Designing a minibinder against AFR556Wp

A proline in a loop of AFR556Wp, a protein from Eremothecium, lies beside a helix bearing both greasy and charged side chains. A 90-residue minibinder is set against this surface. All structures and binding outcomes here are computer predictions, not measurements.

Target sequence: MLRNCLSRGVFVRRFGTPAPKVYQLEEIRRLVRQPAADKVLVDVREPAELRECKLPNAINLPLKTYPAALSLSEEEFKKVFGIDKPSPEKELIFFCQAGVRAEAAQDLANSYGYEKTAVWPGSMKEWLAHGGGENV

Starting binder: DDDVEYTPEEQKKLAKKHRKDIPKLEKFAKKELAKFRAAKKGSKERRRIEARIVQALIDLWLDVMLLSKDLEVKERMRRLAIRFFRLLRQ

Predicted starting complex, target first:
């Protein structure tokens, strides 16, 4: 039975998704250097934000422009984004500028059948603060 | 910008706005959900309705999460979004 079930924060967590899996900066650096076939880095920033700086090997699913991107069929997704739709069997690792959008993107992806999801809370702010992948 | 901190005065103004917008969004989403349920499964119409609901939920949710410091508003918005994400999967 729920011990602190009357707490509003506890009720939300117990009826919502589990706490998200979290990636740290060094884990992201390893994935950038050595891409894994079963993992996809997903930048949910808007395209203009990527023009200044982007993470290598990440796909861009802009959360404000295309929040329902993962609901598209494989054919529609490829027409819109020019890449194959990620398999639901892959782990999607969401990030943005400061991590906030990534949390919403994870919950949304879960609703489309992507059960293997994680976030990188530090996101591009942390990446840039530590000299990117190679200078820290 | 989505990651900008606001002053305390701006926070009060935002909290008041969000408290008015959340019930409006819920009303809109319920109305659209009825249209979604009536639409043929797998149709482009059903996906377009879903996209409208998801777009509206995400727009307000990001506004609240990025800008508001009001914990009740944040939790209420999160619950609303997750509830409708689940309803759209039925």

At the start, binder V54, Q55 and I58 surround that proline, target P67. The rest of the binder's helix 2 meets the target helix from V100 to Y112, while its helix 3 reaches target L108 and S111. Every change is to the binder, and each variant is compared with the incumbent, the best design so far.

1. What do W61Y and L62I do in helix 2? They bring a predicted gain and become part of the incumbent. Like the tryptophan, Y61 rests on target A104 and D107, but its hydroxyl adds a hydrogen bond to D107. I62 keeps the leucine's contacts with target L63 and R101. The new bond may explain the gain, which comes although binder E50 loses its bond to target Y112, but neither change is tested alone.

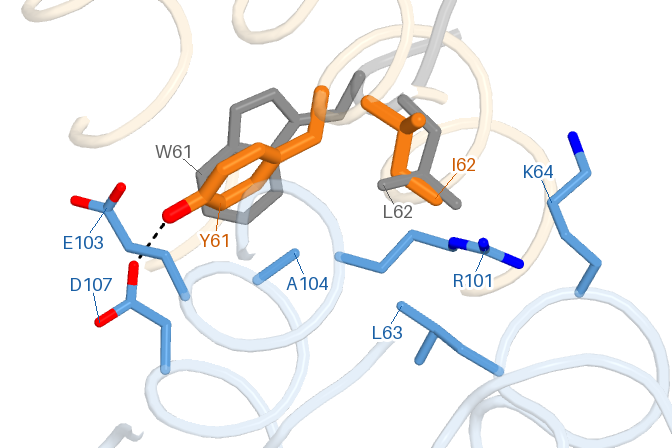
W61Y and L62I near target L63, R101, A104 and D107, with old side chains gray, new ones orange and target residues blue. These views use one predicted model apiece and draw its polar contacts as dashes; the text follows the consensus of the predictions, so the two can differ.

2. How do D1E, R86M and R89Y fare? The modelled interaction gets much weaker. The longer E1 keeps a salt bridge to target R101 and adds backbone hydrogen bonds from A98 to R101. In helix 3, M86 still only grazes target S111, and Y89 still covers S111 and Y112. These contacts do not explain the loss.

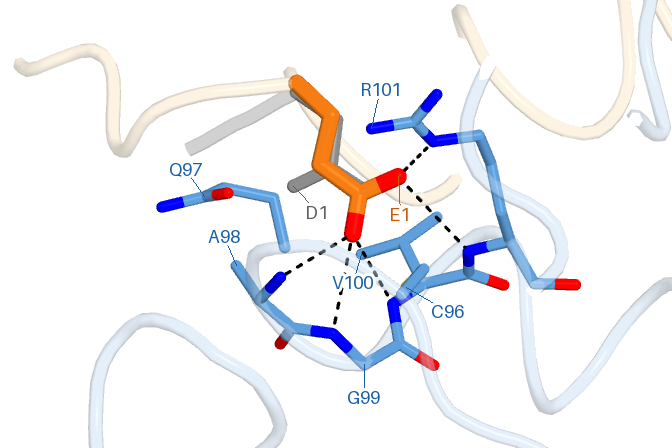
D1E beside target C96 through R101.

3. What follows from D2N and Y61P? A large predicted loss. Loop residue D2 only brushed target Q97, so N2 gives up little. P61, however, loses both the packing on target A104 and D107 and the hydrogen bond. Proline also disrupts helices, making it the likelier cause.

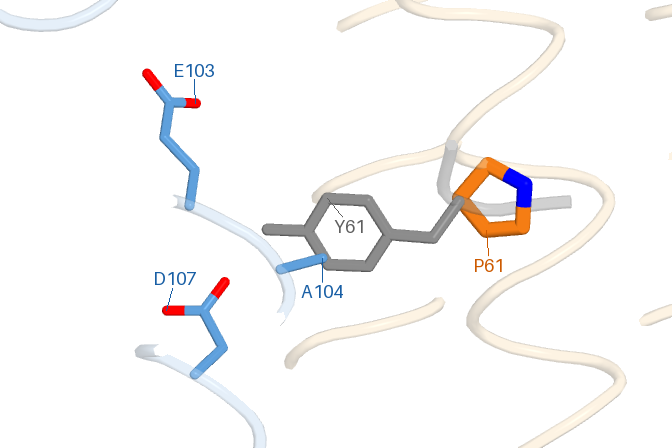
Y61P opposite target E103, A104 and D107.

4. What about D2Y with F85Y? This variant underperforms in silico. Y2 finds no lasting partner, while Y85 in helix 3 adds target S111 to the phenylalanine's D107 and L108. The binder shifts, restoring its E50 bond to target Y112 but pulling I62 off target L63. The extra hydroxyl may fit poorly beside a leucine.

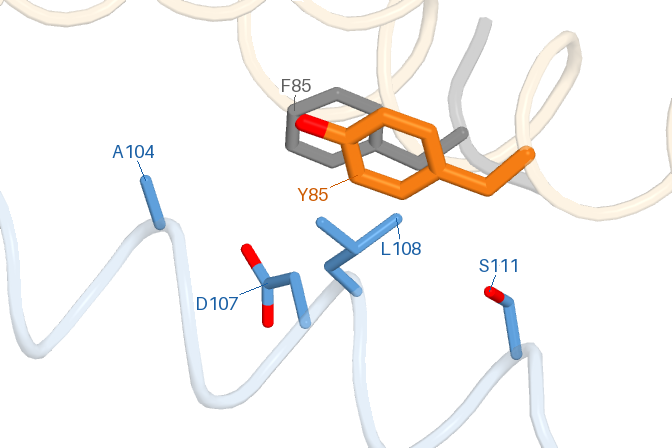
F85Y against target A104, D107, L108 and S111.

5. Where do Q55E and D59K lead? To a weaker modelled interaction. Binder Q55 hydrogen-bonded to the backbone of target K64, and D59 formed a salt bridge with that lysine. E55 merely skims target P67, and K59 has no stable contact. Replacing an acid with a base near a lysine plausibly contributes.

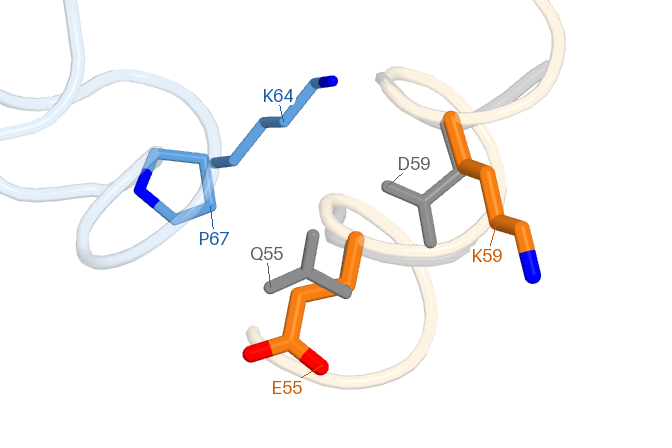
Q55E and D59K near target K64 and P67.

6. What is the effect of R47E, Y61H and R89K? The predicted loss is large. In helix 2, R47 paired with target E76, whereas E47 puts two negative charges together. The smaller H61 keeps target A104 but loses D107, and K89 keeps target S111 but loses Y112. Any of these could matter.

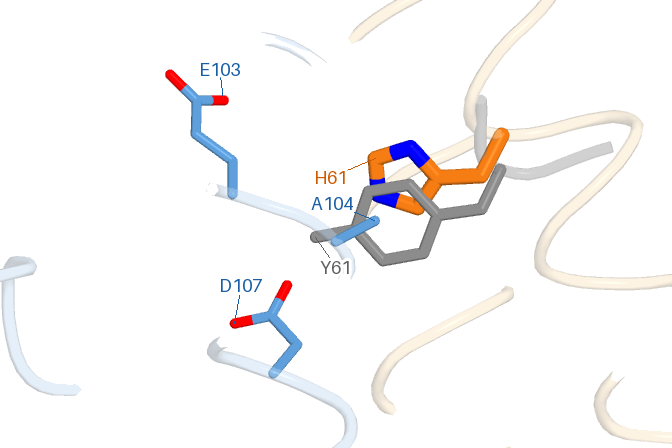
Y61H beside target E103, A104 and D107.

7. How does a variant with K40P, L67K and R86H compare? It outperforms the incumbent in silico and replaces it. Binder positions 40, in a loop, and 67, in helix 2, make no steady contact before or after. H86 settles onto target S111, which the arginine hardly reached, and binder R78 gains a hydrogen bond to target T17. The compact ring may fit better, though the other changes could act through the fold.

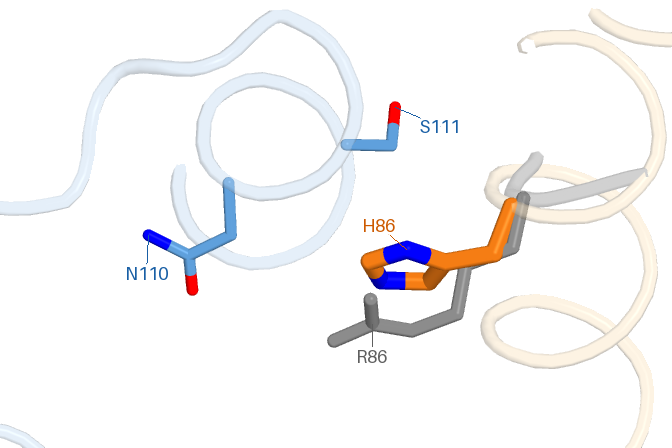
R86H next to target N110 and S111.

8. What comes of E50D and E75R? The modelled interaction gets stronger, and both are kept. D50 in helix 2 gives up a faint contact with target Y112, R75 in helix 3 leaves target F15, and binder R78 loses its bond to target T17. Losing contacts does not explain a gain, though extra positive charge might suit the acidic residues of the target helix.

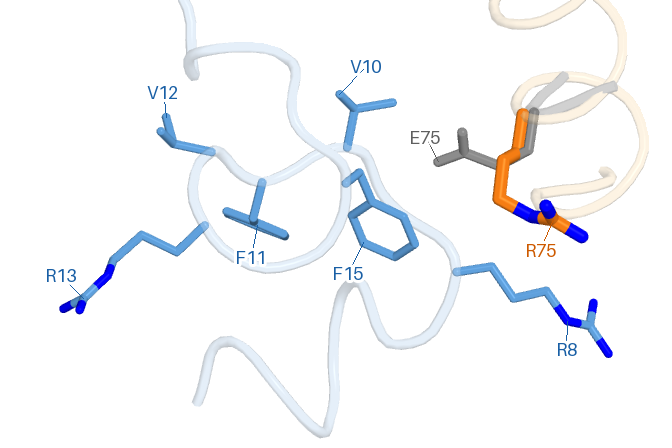
E75R near target R8, V10, F11, V12, R13 and F15.

9. What happens with R78H and H86T in helix 3? The variant underperforms badly in silico. In the incumbent, R78 forms a salt bridge with target D107, but the shorter, mostly neutral H78 meets target F15 and T17 instead. T86 lets go of target S111, and binder Y61 loses its D107 bond. Leaving that aspartate without these partners is probably costly.

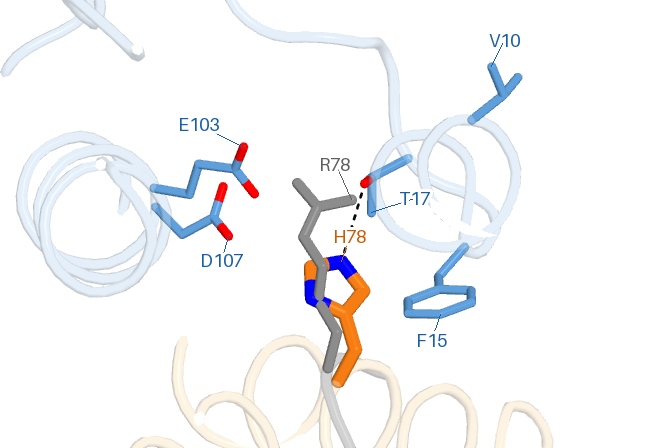
R78H near target V10, F15, T17, E103 and D107.

10. How do Q55P, I62A and R75E turn out? The modelled interaction weakens sharply. P55 still touches target P67 but cannot bond to the K64 backbone. I62 lay against target L63, K64 and R101, whereas little A62 scarcely reaches V100. Position 75 stays out of contact. The binder moves, breaking its R47 bridge to target E76, perhaps because helix 2 loses bulk and gains a proline.

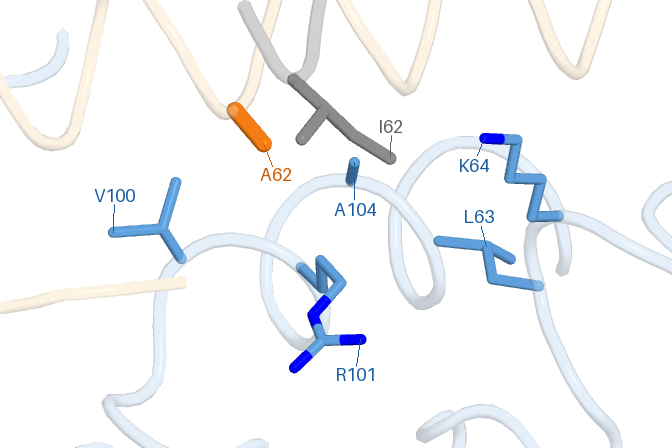
I62A among target L63, K64, V100, R101 and A104.

11. What do L66A and F85V produce? A large predicted loss. L66 in helix 2 covered target V100, and F85 covered target D107 and L108; their smaller replacements make only glancing contact. Binder Y61, R78 and I82 also lose their bonds or packing to D107, suggesting that hydrophobic bulk helps hold that network in place.

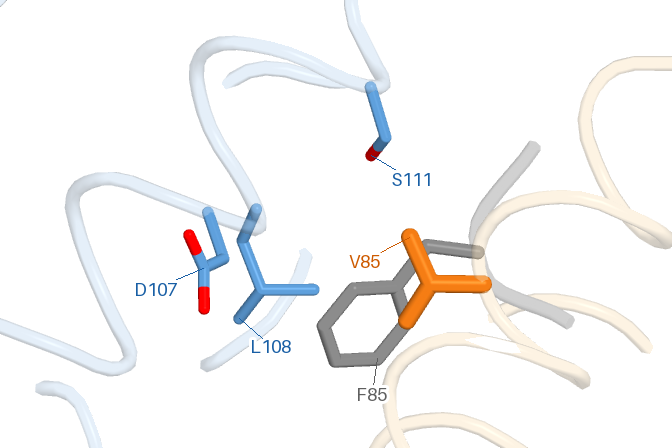
F85V facing target D107, L108 and S111.

12. And Q55H with L66E? The predicted interaction is about the same, so the incumbent stays. H55 keeps target P67 while dropping the K64 backbone bond, and E66 still lies on target V100, presumably through its carbon stem. Neither that bond nor a fully greasy residue at 66 appears essential.

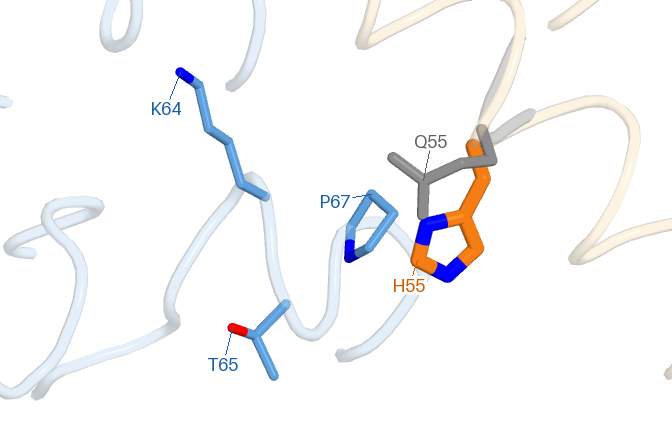
Q55H beside target K64, T65 and P67.

13. What results from D1E, I62Y and R89P? The variant falls far behind in silico. Previously out of contact, position 1 now bridges to target R101 but nears the like-charged E49. Y62 bonds to R101 but leaves target L63, and P89 loses target Y112 and nearly S111. The binder shifts and its Y61 bond to target D107 breaks, possibly because tyrosine is too bulky at 62.

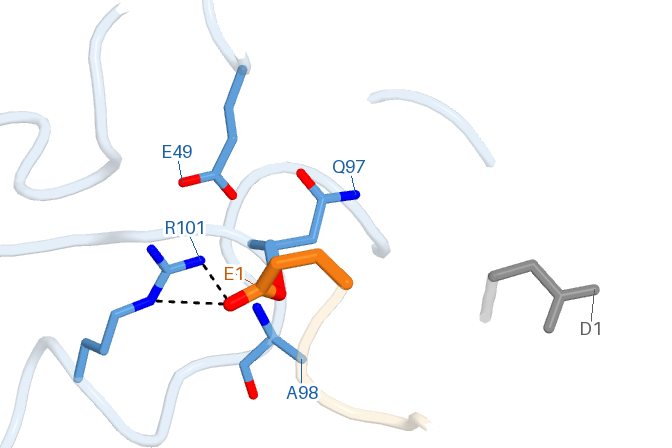
D1E near target E49, Q97, A98 and R101, with the old binder laid onto the new pose.

14. How do D1G and I82P perform? They give a predicted loss. G1 just brushes target Q97, where D1 had no firm contact. P82 still touches target D107 and adds F15, but binder Y61 and R78 lose their bonds to D107 and H86 leaves target S111. Proline may distort helix 3.

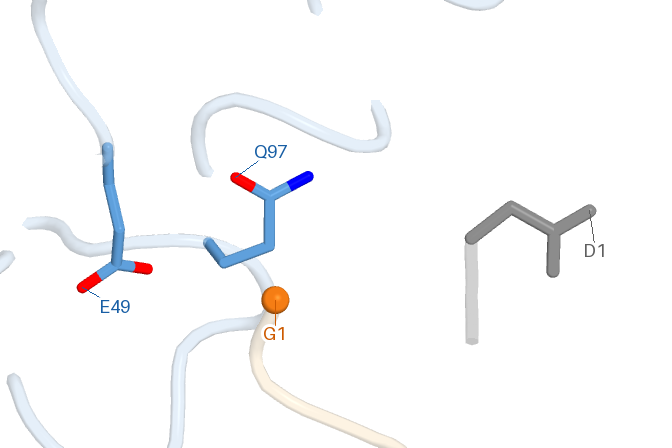
D1G near target E49 and Q97, with the old binder laid onto the new pose.

15. What do Y61F, I62L and R75E yield? A much weaker modelled interaction. F61 keeps target A104 and D107 and adds L108, but has no hydroxyl to bond with D107. L62 trades target K64 and R101 for P67, and E75 bonds to target T17. As the binder shifts, its R47 and V54 lose their partners. The missing hydroxyl is a plausible cause, though not an isolated one.

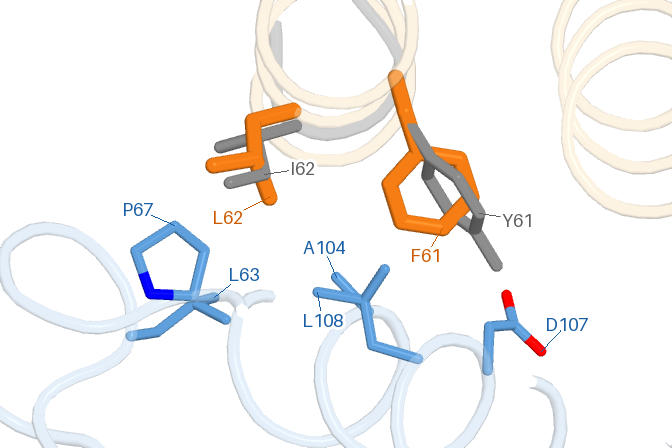
Y61F and I62L near target L63, P67, A104, D107 and L108, with the old binder laid onto the new pose.

16. What about restoring two starting residues with R75E and H86R? The variant underperforms in silico. Position 75 has no steady contact either way, while R86 only grazes the target S111 that histidine packed against. This fits a preference for H86, although the charge reversal at 75 may contribute.

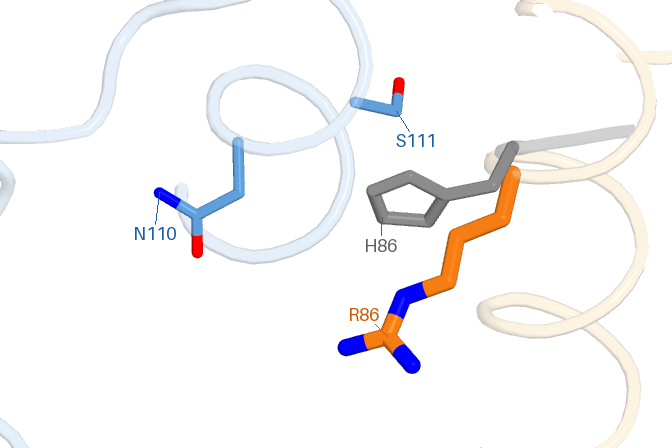
H86R next to target N110 and S111.

The best design is variant 8, carrying K40P, E50D, W61Y, L62I, L67K, E75R and R86H. It far outperforms the start in silico, and its interface is predicted with confidence.

Final binder: DDDVEYTPEEQKKLAKKHRKDIPKLEKFAKKELAKFRAAPKGSKERRRIDARIVQALIDLYIDVMLKSKDLEVKRRMRRLAIRFFHLLRQ

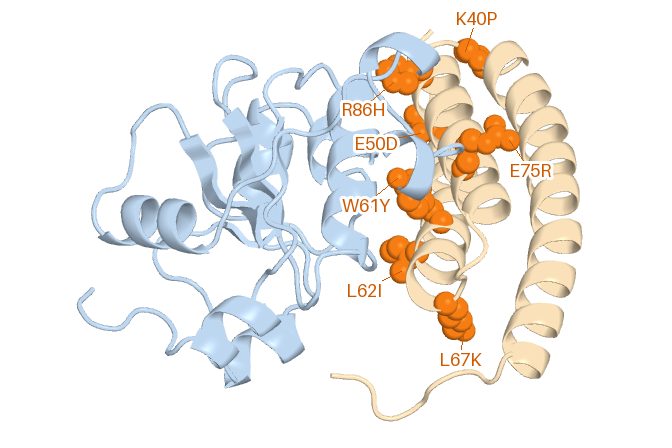
The final complex, with the target pale blue, the binder pale orange and side chains that differ from the start as orange spheres.

What does this target want? With changes tested only in groups, the answer is an inference. The predictions favor surrounding target D107 with a hydrogen-bonding tyrosine at binder 61, an arginine at 78 and packing from I82 and F85. They favor medium-sized hydrophobic residues at binder 54, 58 and 62, over target L63, P67 and L108. At the edges, they favor binder R47 opposite target E76, and H86 and R89 along target S111 and Y112. Binder 55 and 66 seem to accept some polar replacements.

The predictions disfavor prolines in the contacting helices, small residues at binder 62 or 85, and like charges facing target E76 or K64. Extra contacts from the binder's N-terminus bring no evident predicted benefit, and every variant that loses the Y61 bond to target D107 underperforms in silico.